User: The target is dihydrolipoamide acyltransferase from Selenomonadaceae.

Target sequence: MDFQEIKVGMKAVASETVTEANTAVTMGSGSLPVYATPAMICLMEKAAAGLLEPLLPDGWTTVGIAMDVQHKAPSPEGAAVRAEAEVTAVEGRKVTFSVRAWDACGEIGCGRHERFAVREDSFMEKASSRH

Starting minibinder sequence: GLSEEEMFLQFLIFLARSLRKFFSAEEALKILQKWARYQAKMYPGEFYKSFDDARIEEIFRKYVQ

Computed backbone of the complex, before any changes:
Amino acid sequence: MDFQEIKVGMKAVASETVTEANTAVTMGSGSLPVYATPAMICLMEKAAAGLLEPLLPDGWTTVGIAMDVQHKAPSPEGAAVRAEAEVTAVEGRKVTFSVRAWDACGEIGCGRHERFAVREDSFMEKASSRH
Amino acid sequence: GLSEEEMFLQFLIFLARSLRKFFSAEEALKILQKWARYQAKMYPGEFYKSFDDARIEEIFRKYVQ
């Protein structure tokens, strides 16, 4: 399968506000009321997945298979956060991204994310059959 | 800060301009419209539905070309 519309250098963004719900203390990933690392990771993944979805044939989607990031700075409740995903490689069904995140004070995280293109129906059948 | 609509508009323009680096205007517009329809499918409410194909084309023509 050759995904001709996915190209190295393509970018997309996603954004959210830090609220009580996406702090570390609320999500259970830490004890402080700051933007949770898993929330930042989710936002980065949203940017990457959202970019690819309209570029795939009907019946196809992507699943995340790797996330390797650093969360470099804290963001308090009320902060606006933005994530960017840039395609850095396309290798068959595998798409690799550089991911970054910012708040008003600058970059708060960066790393690498990998997604794999799958047929929706067959992937769900395989997932269900394992259980 | 920016309103939810203003933030989404800035995101739309960013995405459209990124696509324009790789696709013709006609192709990039179609991809952007498909992306917006996906947002409306995934998130309930009238906000994302208000960015229909015609509105996306209007934004595209105003800010990207």

Advisor: Every structure here is predicted, and every outcome comes from comparing computed interfaces, not from measurement.

User: Is it true that the Phe23Val/Lys34Val variant of the binder is predicted to bind more poorly than the starting design?

Advisor: Yes, the prediction is far poorer. The binder's Phe23, in a loop, rests against the target's Glu5, Met10 and Leu55. Its Lys34, in helix 2, lies on target Pro54 and hydrogen bonds to the backbone of Pro54 and Leu56. With two short valines, the binder cannot be placed reliably on the target, and either substitution could be responsible. The starting design remains the running best.

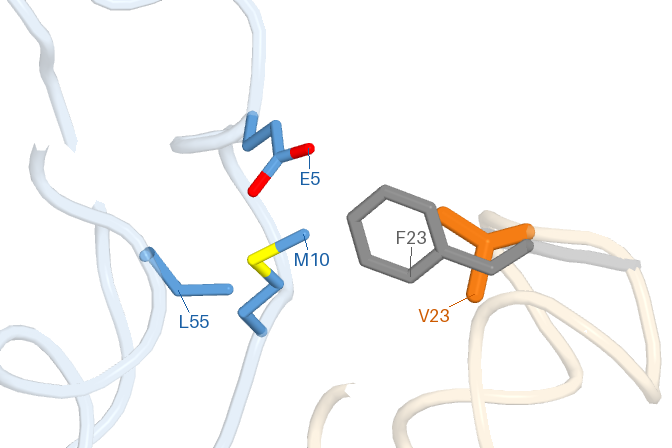
Phe23Val, laid onto the earlier design's pose, with the old side chain gray, the new one orange and target Glu5, Met10 and Leu55 blue. Only one of the repeated predictions is pictured each time, with dashes for its possible hydrogen bonds; the text goes by what most predictions agree on, which may be fewer bonds.

User: What's the predicted binding outcome of Phe14Lys?

Advisor: A reduction. Phe14, in the binder's helix 1, covers Lys11, Ala12 and Val13 along a target strand. The lysine variant has no dependable pose, so its contacts are unknown. A flexible, charged chain probably covers that strand less well than a flat ring, and it may be repelled by target Lys11.

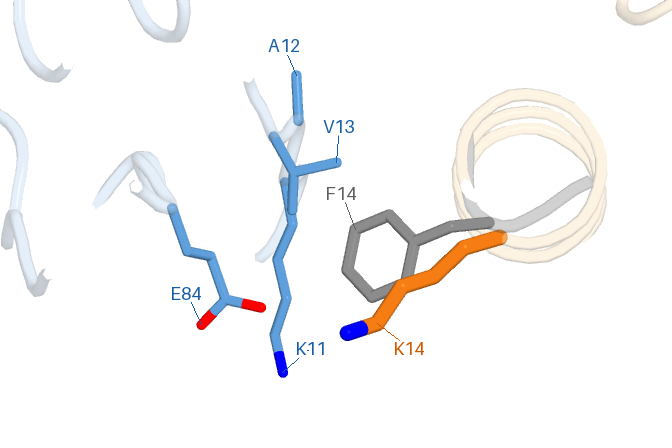
Phe14Lys beside target Lys11, Ala12, Val13 and Glu84.

User: Should Lys34Glu be considered a downgrade from the running best?

Advisor: Yes, a large predicted downgrade, with no clear binding arrangement. Lysine can donate hydrogen bonds to the backbone carbonyls of target Pro54 and Leu56. Glutamate is shorter, negatively charged and unable to donate them, which plausibly makes it a poor match for this end of a target helix.

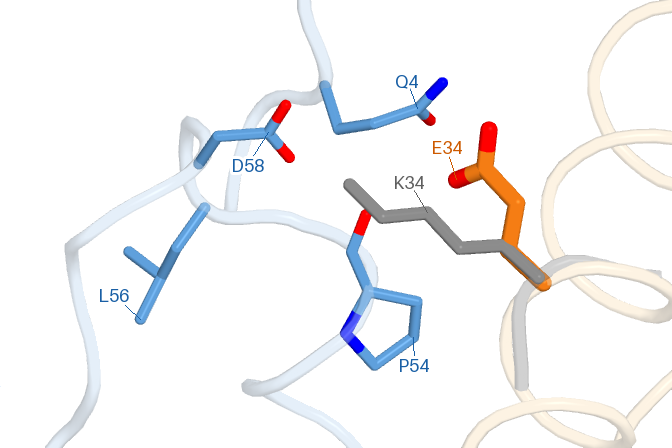
Lys34Glu with target Gln4, Pro54, Leu56 and Asp58.

User: Should I expect Lys34Met to boost binding?

Advisor: No, expect a steep decline. Methionine could in principle lie against target Pro54 as the lysine's carbon chain does, yet this variant has no reliable pose either. That suggests a long, greasy chain is not enough and the charged amino group matters.

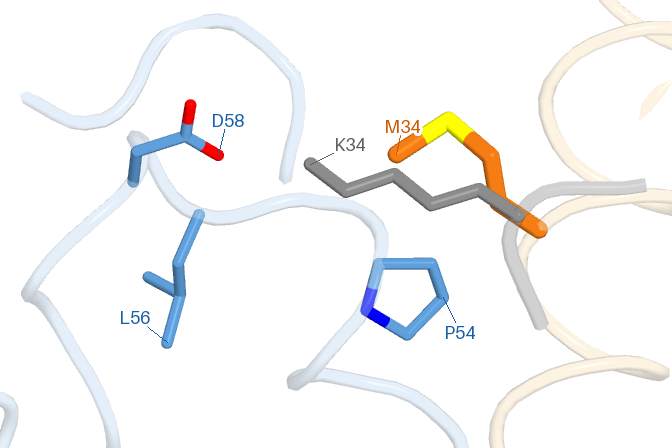
Lys34Met with target Pro54, Leu56 and Asp58.

User: After Phe22Asn/Ile31Leu, does predicted binding go down?

Advisor: Yes, it goes far down. The binder's Phe22, in helix 1, lies over target Lys7, Gly9 and Met10, while its Ile31, in helix 2, meets target Pro54 and Leu55. One substitution trades a ring for a small amide, and the other moves a side-chain branch. The variant's placement is too uncertain to give contacts, and this step cannot separate the two effects.

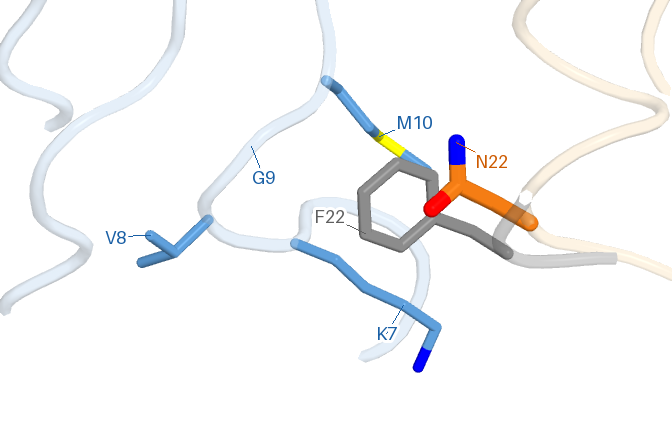
Phe22Asn near target Lys7, Val8, Gly9 and Met10.

User: Is it true that Leu15Tyr is predicted to bind more poorly than the running best?

Advisor: No, it is predicted to bind far more strongly. Leu15, in the binder's helix 1, touches only target Ala12. Tyrosine keeps that contact, reaches Leu51 and Pro54 on the target helix, and hydrogen bonds to the Leu51 backbone. The gain probably comes from a ring long enough to span strand and helix, tipped with a hydroxyl that finds a partner. This variant becomes the running best.

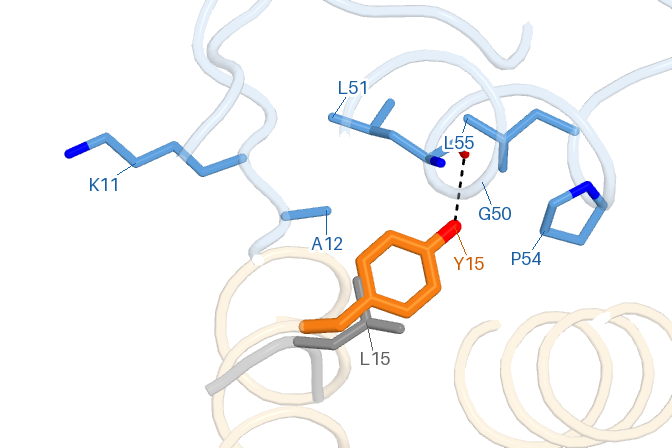
Leu15Tyr among target Ala12, Leu51, Pro54 and their neighbours.

User: What's the predicted outcome of Lys34Gln?

Advisor: A large reduction. Glutamine still touches target Pro54 but loses the backbone hydrogen bonds to Pro54 and Leu56. Elsewhere, binder Phe23 leaves target Leu55, and binder Tyr43 picks up target Lys46. A neutral amide apparently cannot stand in for lysine's reach and charge, so Lys34 stays.

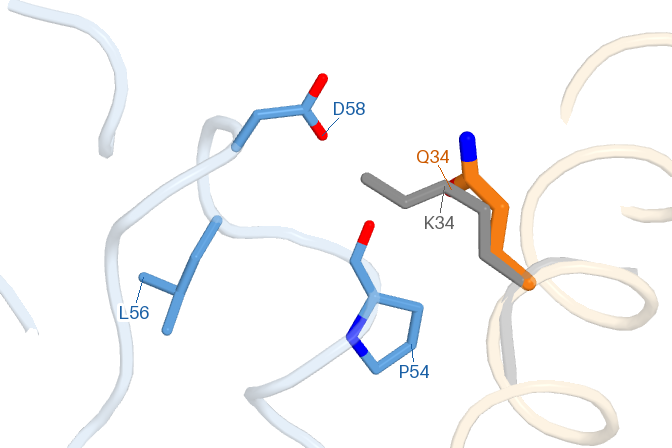
Lys34Gln with target Pro54, Leu56 and Asp58.

User: Should Trp35Tyr count as a downgrade?

Advisor: No, it is a predicted upgrade. In the running best, Trp35 of helix 2 rests on target Pro54. Tyrosine contacts both Pro54 and Gly50, and the binder's loop residue Tyr43 gains contact with target Lys46. Glycine leaves the helix surface exposed, and the smaller ring may settle there more easily. Trp35Tyr is carried forward with Leu15Tyr.

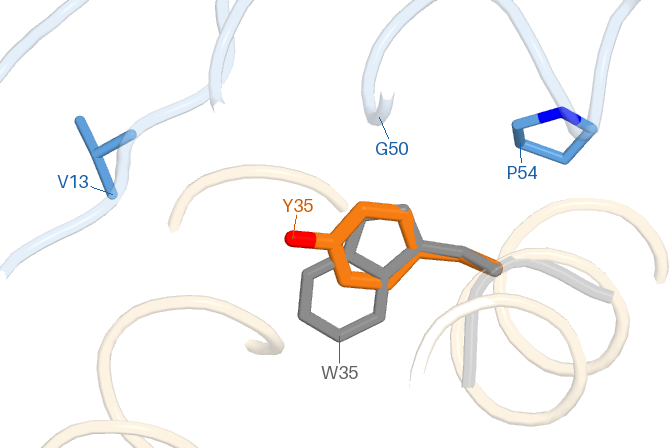
Trp35Tyr with target Val13, Gly50 and Pro54.

User: Should I expect a boost from Phe14Val/Tyr15Trp?

Advisor: No, expect a sharp decline, with no trustworthy pose. Valine removes the ring covering target Lys11, Ala12 and Val13. Tryptophan adds bulk between target Ala12, Leu51 and Pro54 and lacks the hydroxyl that bonds to the Leu51 backbone. Both could hurt, but their shares are unknown.

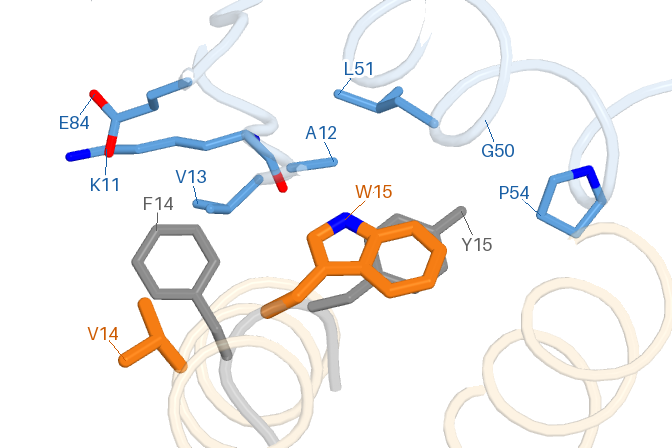
Phe14Val and Tyr15Trp with target Lys11, Ala12, Val13, Leu51 and Pro54.

User: With Phe23Tyr, does predicted binding go down?

Advisor: Yes, it goes down. Binder Phe23 now sits against target Glu5 and Met10. Tyrosine keeps both contacts and adds a hydrogen bond to the Glu5 backbone, while binder Lys34 regains one to the backbone of target Pro54, absent from the running best. These contacts do not explain the loss.

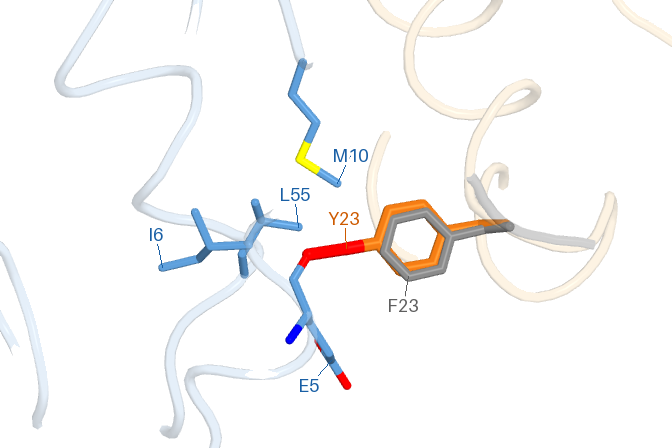
Phe23Tyr near target Glu5, Ile6, Met10 and Leu55.

User: Is it true that Phe23Arg is modelled as a poorer binder than the running best?

Advisor: Yes, it is predicted to be poorer. Arginine touches target Glu5, forms a salt bridge with it and hydrogen bonds to its backbone, but gives up target Met10. Taken with the tyrosine result, this suggests that the site prefers a plain nonpolar ring, perhaps because polar groups must shed water to make their bonds.

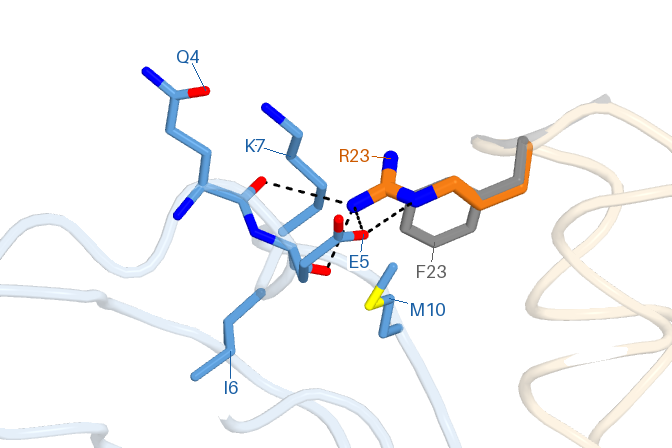
Phe23Arg near target Gln4, Glu5, Ile6, Lys7 and Met10.

User: What's the computed outcome of Tyr15Phe/Phe22Asn?

Advisor: A large reduction. Without its hydroxyl, binder residue 15 still touches target Leu51 but loses the hydrogen bond, along with target Ala12 and Pro54. Binder Asn22 keeps target Lys7 and Met10 but not Gly9. The binder's Ser18 also loses its contact and backbone hydrogen bond with target Lys11, its Phe11 trades target Ser15 for Ala12, and its Lys34 gains a bond to the backbone of target Pro54. Helix 1 may have shifted, though this step alone cannot say which substitution is responsible.

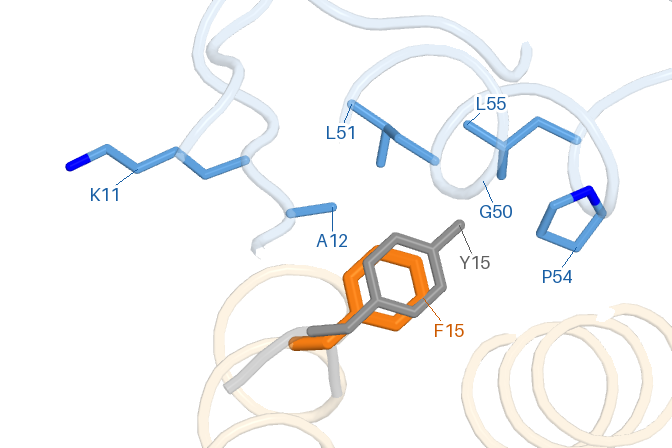
Tyr15Phe among target Lys11, Ala12, Leu51 and Pro54.

User: Should Phe22Ser/Ile31Met be considered a downgrade?

Advisor: Yes, a large one in the predictions. Serine only grazes target Lys7 and Met10, where the ring covers both and Gly9. Methionine keeps target Leu55 but exchanges Pro54 for Glu5, and binder Lys34 gains a hydrogen bond to the backbone of target Leu56. Thinner packing at either substituted position could account for the drop.

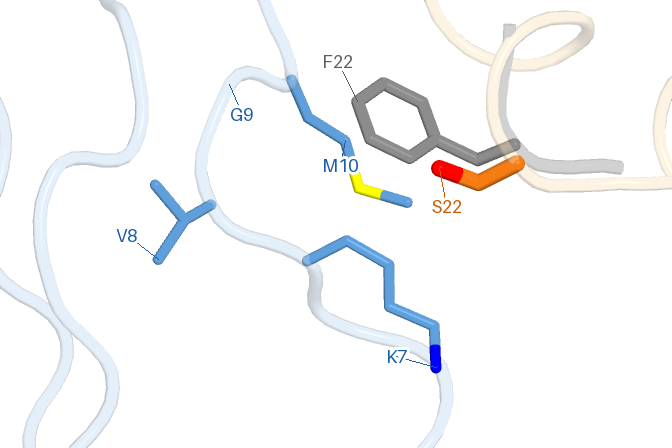
Phe22Ser near target Lys7, Val8, Gly9 and Met10.

User: Should I expect Phe22Ile/Tyr43His to boost binding?

Advisor: No, expect a decline. Isoleucine holds target Lys7 and Met10 but misses Gly9. In the binder's loop, Tyr43 leans on target Lys46, whereas the smaller histidine makes no lasting contact. Binder Phe14 newly touches target Glu84, evidently without making up the difference. Neither substitution is tested alone, so the cause stays open.

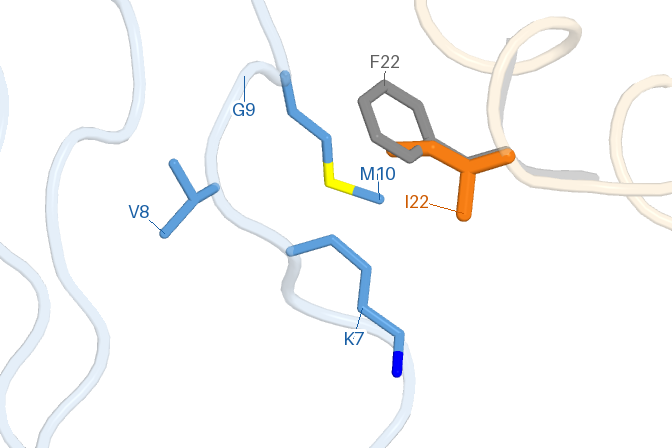
Phe22Ile near target Lys7, Val8, Gly9 and Met10.

User: After Phe11Ala/Ile56Val, does predicted binding go down?

Advisor: No, it goes far up instead. Phe11, in the binder's helix 1, lies along target Val13, Ala14 and Ser15. Alanine touches only Val13, but binder Met7 now reaches target Ser15, Glu16 and Ala80. Removing the bulky ring may let the start of the helix settle against the strands. Binder residue 56, in helix 4, has no steady target contact before or after, but it could act through the fold, so the credit belongs to the pair. Both join the running best.

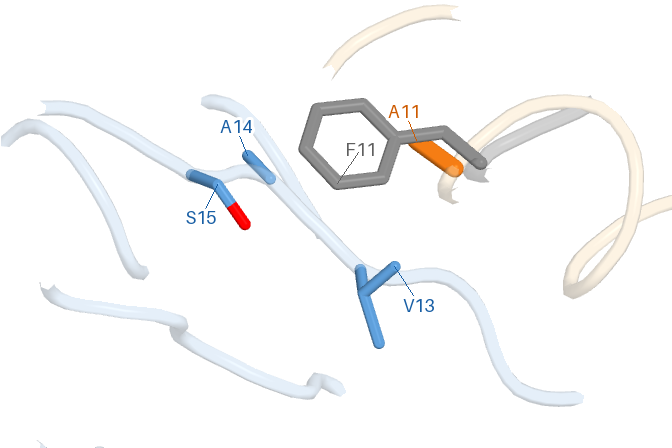
Phe11Ala beside target Val13, Ala14 and Ser15.

User: Is it true that Phe22Asn alone is predicted to bind more poorly?

Advisor: No, predicted binding is comparable. Asparagine keeps target Lys7 and Met10 and loses Gly9, so the ring seems dispensable in this design. That casts suspicion on Ile31Leu and Tyr15Phe, its partners in earlier steps, although those steps start from different designs. The running best keeps Phe22.

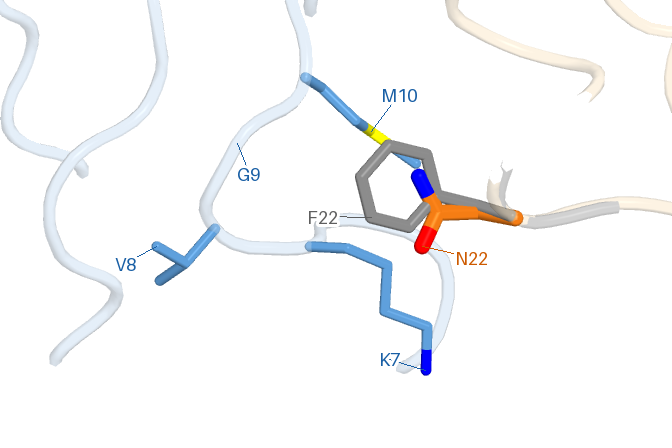
Phe22Asn beside target Lys7, Val8, Gly9 and Met10.

User: Should Phe23Ile/Tyr35Ile count as a downgrade?

Advisor: Yes, a large predicted downgrade. Binder Ile23 loses target Glu5 and Met10 and finds no stable replacement, while binder Ile35 keeps target Pro54 but not Gly50. The binder's Met7, Ile31 and Lys34 also lose target Ala80, Leu55 and Pro54, respectively. Hydrophobicity alone seems insufficient, since branched isoleucine lacks a ring's reach and flat face, but the loss cannot be divided between the positions.

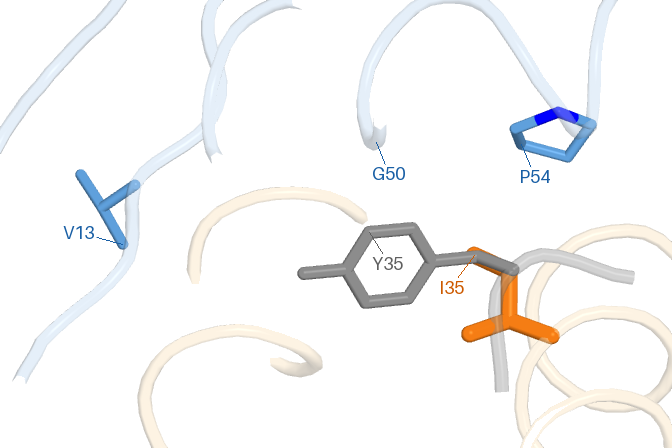
Tyr35Ile with target Val13, Gly50 and Pro54.

User: Should I expect Phe14Tyr to boost binding?

Advisor: No, expect essentially no change. Tyrosine covers target Lys11, Ala12 and Val13 as phenylalanine does, and adds a hydrogen bond to target Glu84. That bond may merely replace ones made with water, leaving the ring to do the work. Phe14 stays.

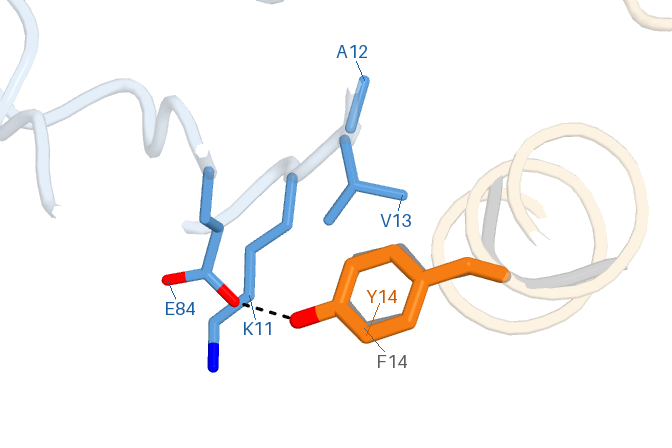
Phe14Tyr beside target Lys11, Ala12, Val13 and Glu84.

User: Which design ranks best overall?

Advisor: The Phe11Ala/Leu15Tyr/Trp35Tyr/Ile56Val variant, which has a confidently modelled interface and is predicted to bind far better than the start.

Its sequence: GLSEEEMFLQALIFYARSLRKFFSAEEALKILQKYARYQAKMYPGEFYKSFDDARVEEIFRKYVQ

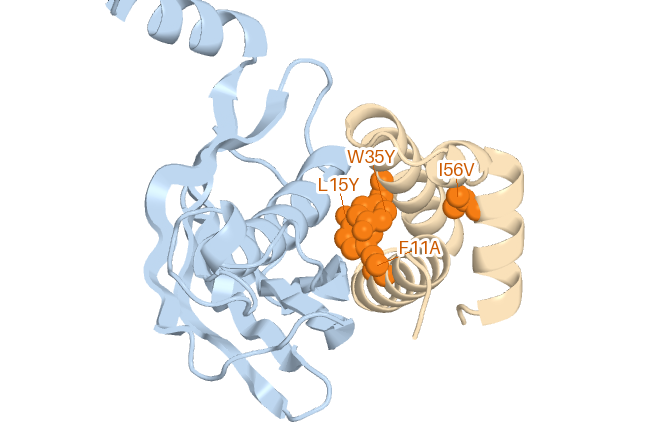
The whole final complex, with the target pale blue, the binder pale orange and the side chains that differ from the start as orange spheres.

User: What does this target want from a binder?

Advisor: The predictions favor two helices that cover the target's strand around Lys11 to Val13 and its helix from Gly50 to Leu55. On binder helix 1, they favor tyrosine at 15 to bridge those surfaces and bond to the backbone, and phenylalanine or tyrosine at 14 rather than lysine. Binder Ser18 adds a backbone hydrogen bond, though it is never varied. Alanine at 11, tested only with valine at 56, is favored and comes with new packing by binder Met7.

On helix 2, they favor tyrosine over tryptophan at 35, and lysine at 34, where glutamate, methionine and glutamine all fare far worse. The lysine's hydrogen bonds come and go between models, so its charge may matter too. Binder position 23 does best with phenylalanine against target Met10, while 22 tolerates asparagine in the best design. The binder's Ile31 and Tyr43 are worth keeping, on the weaker evidence of paired substitutions.

The predictions argue against replacing Tyr15 or Lys34, against swapping the rings at 23 and 35 together for branched side chains, and against adding polar groups just to gain a bond, which is neutral at 14 and costly at 23.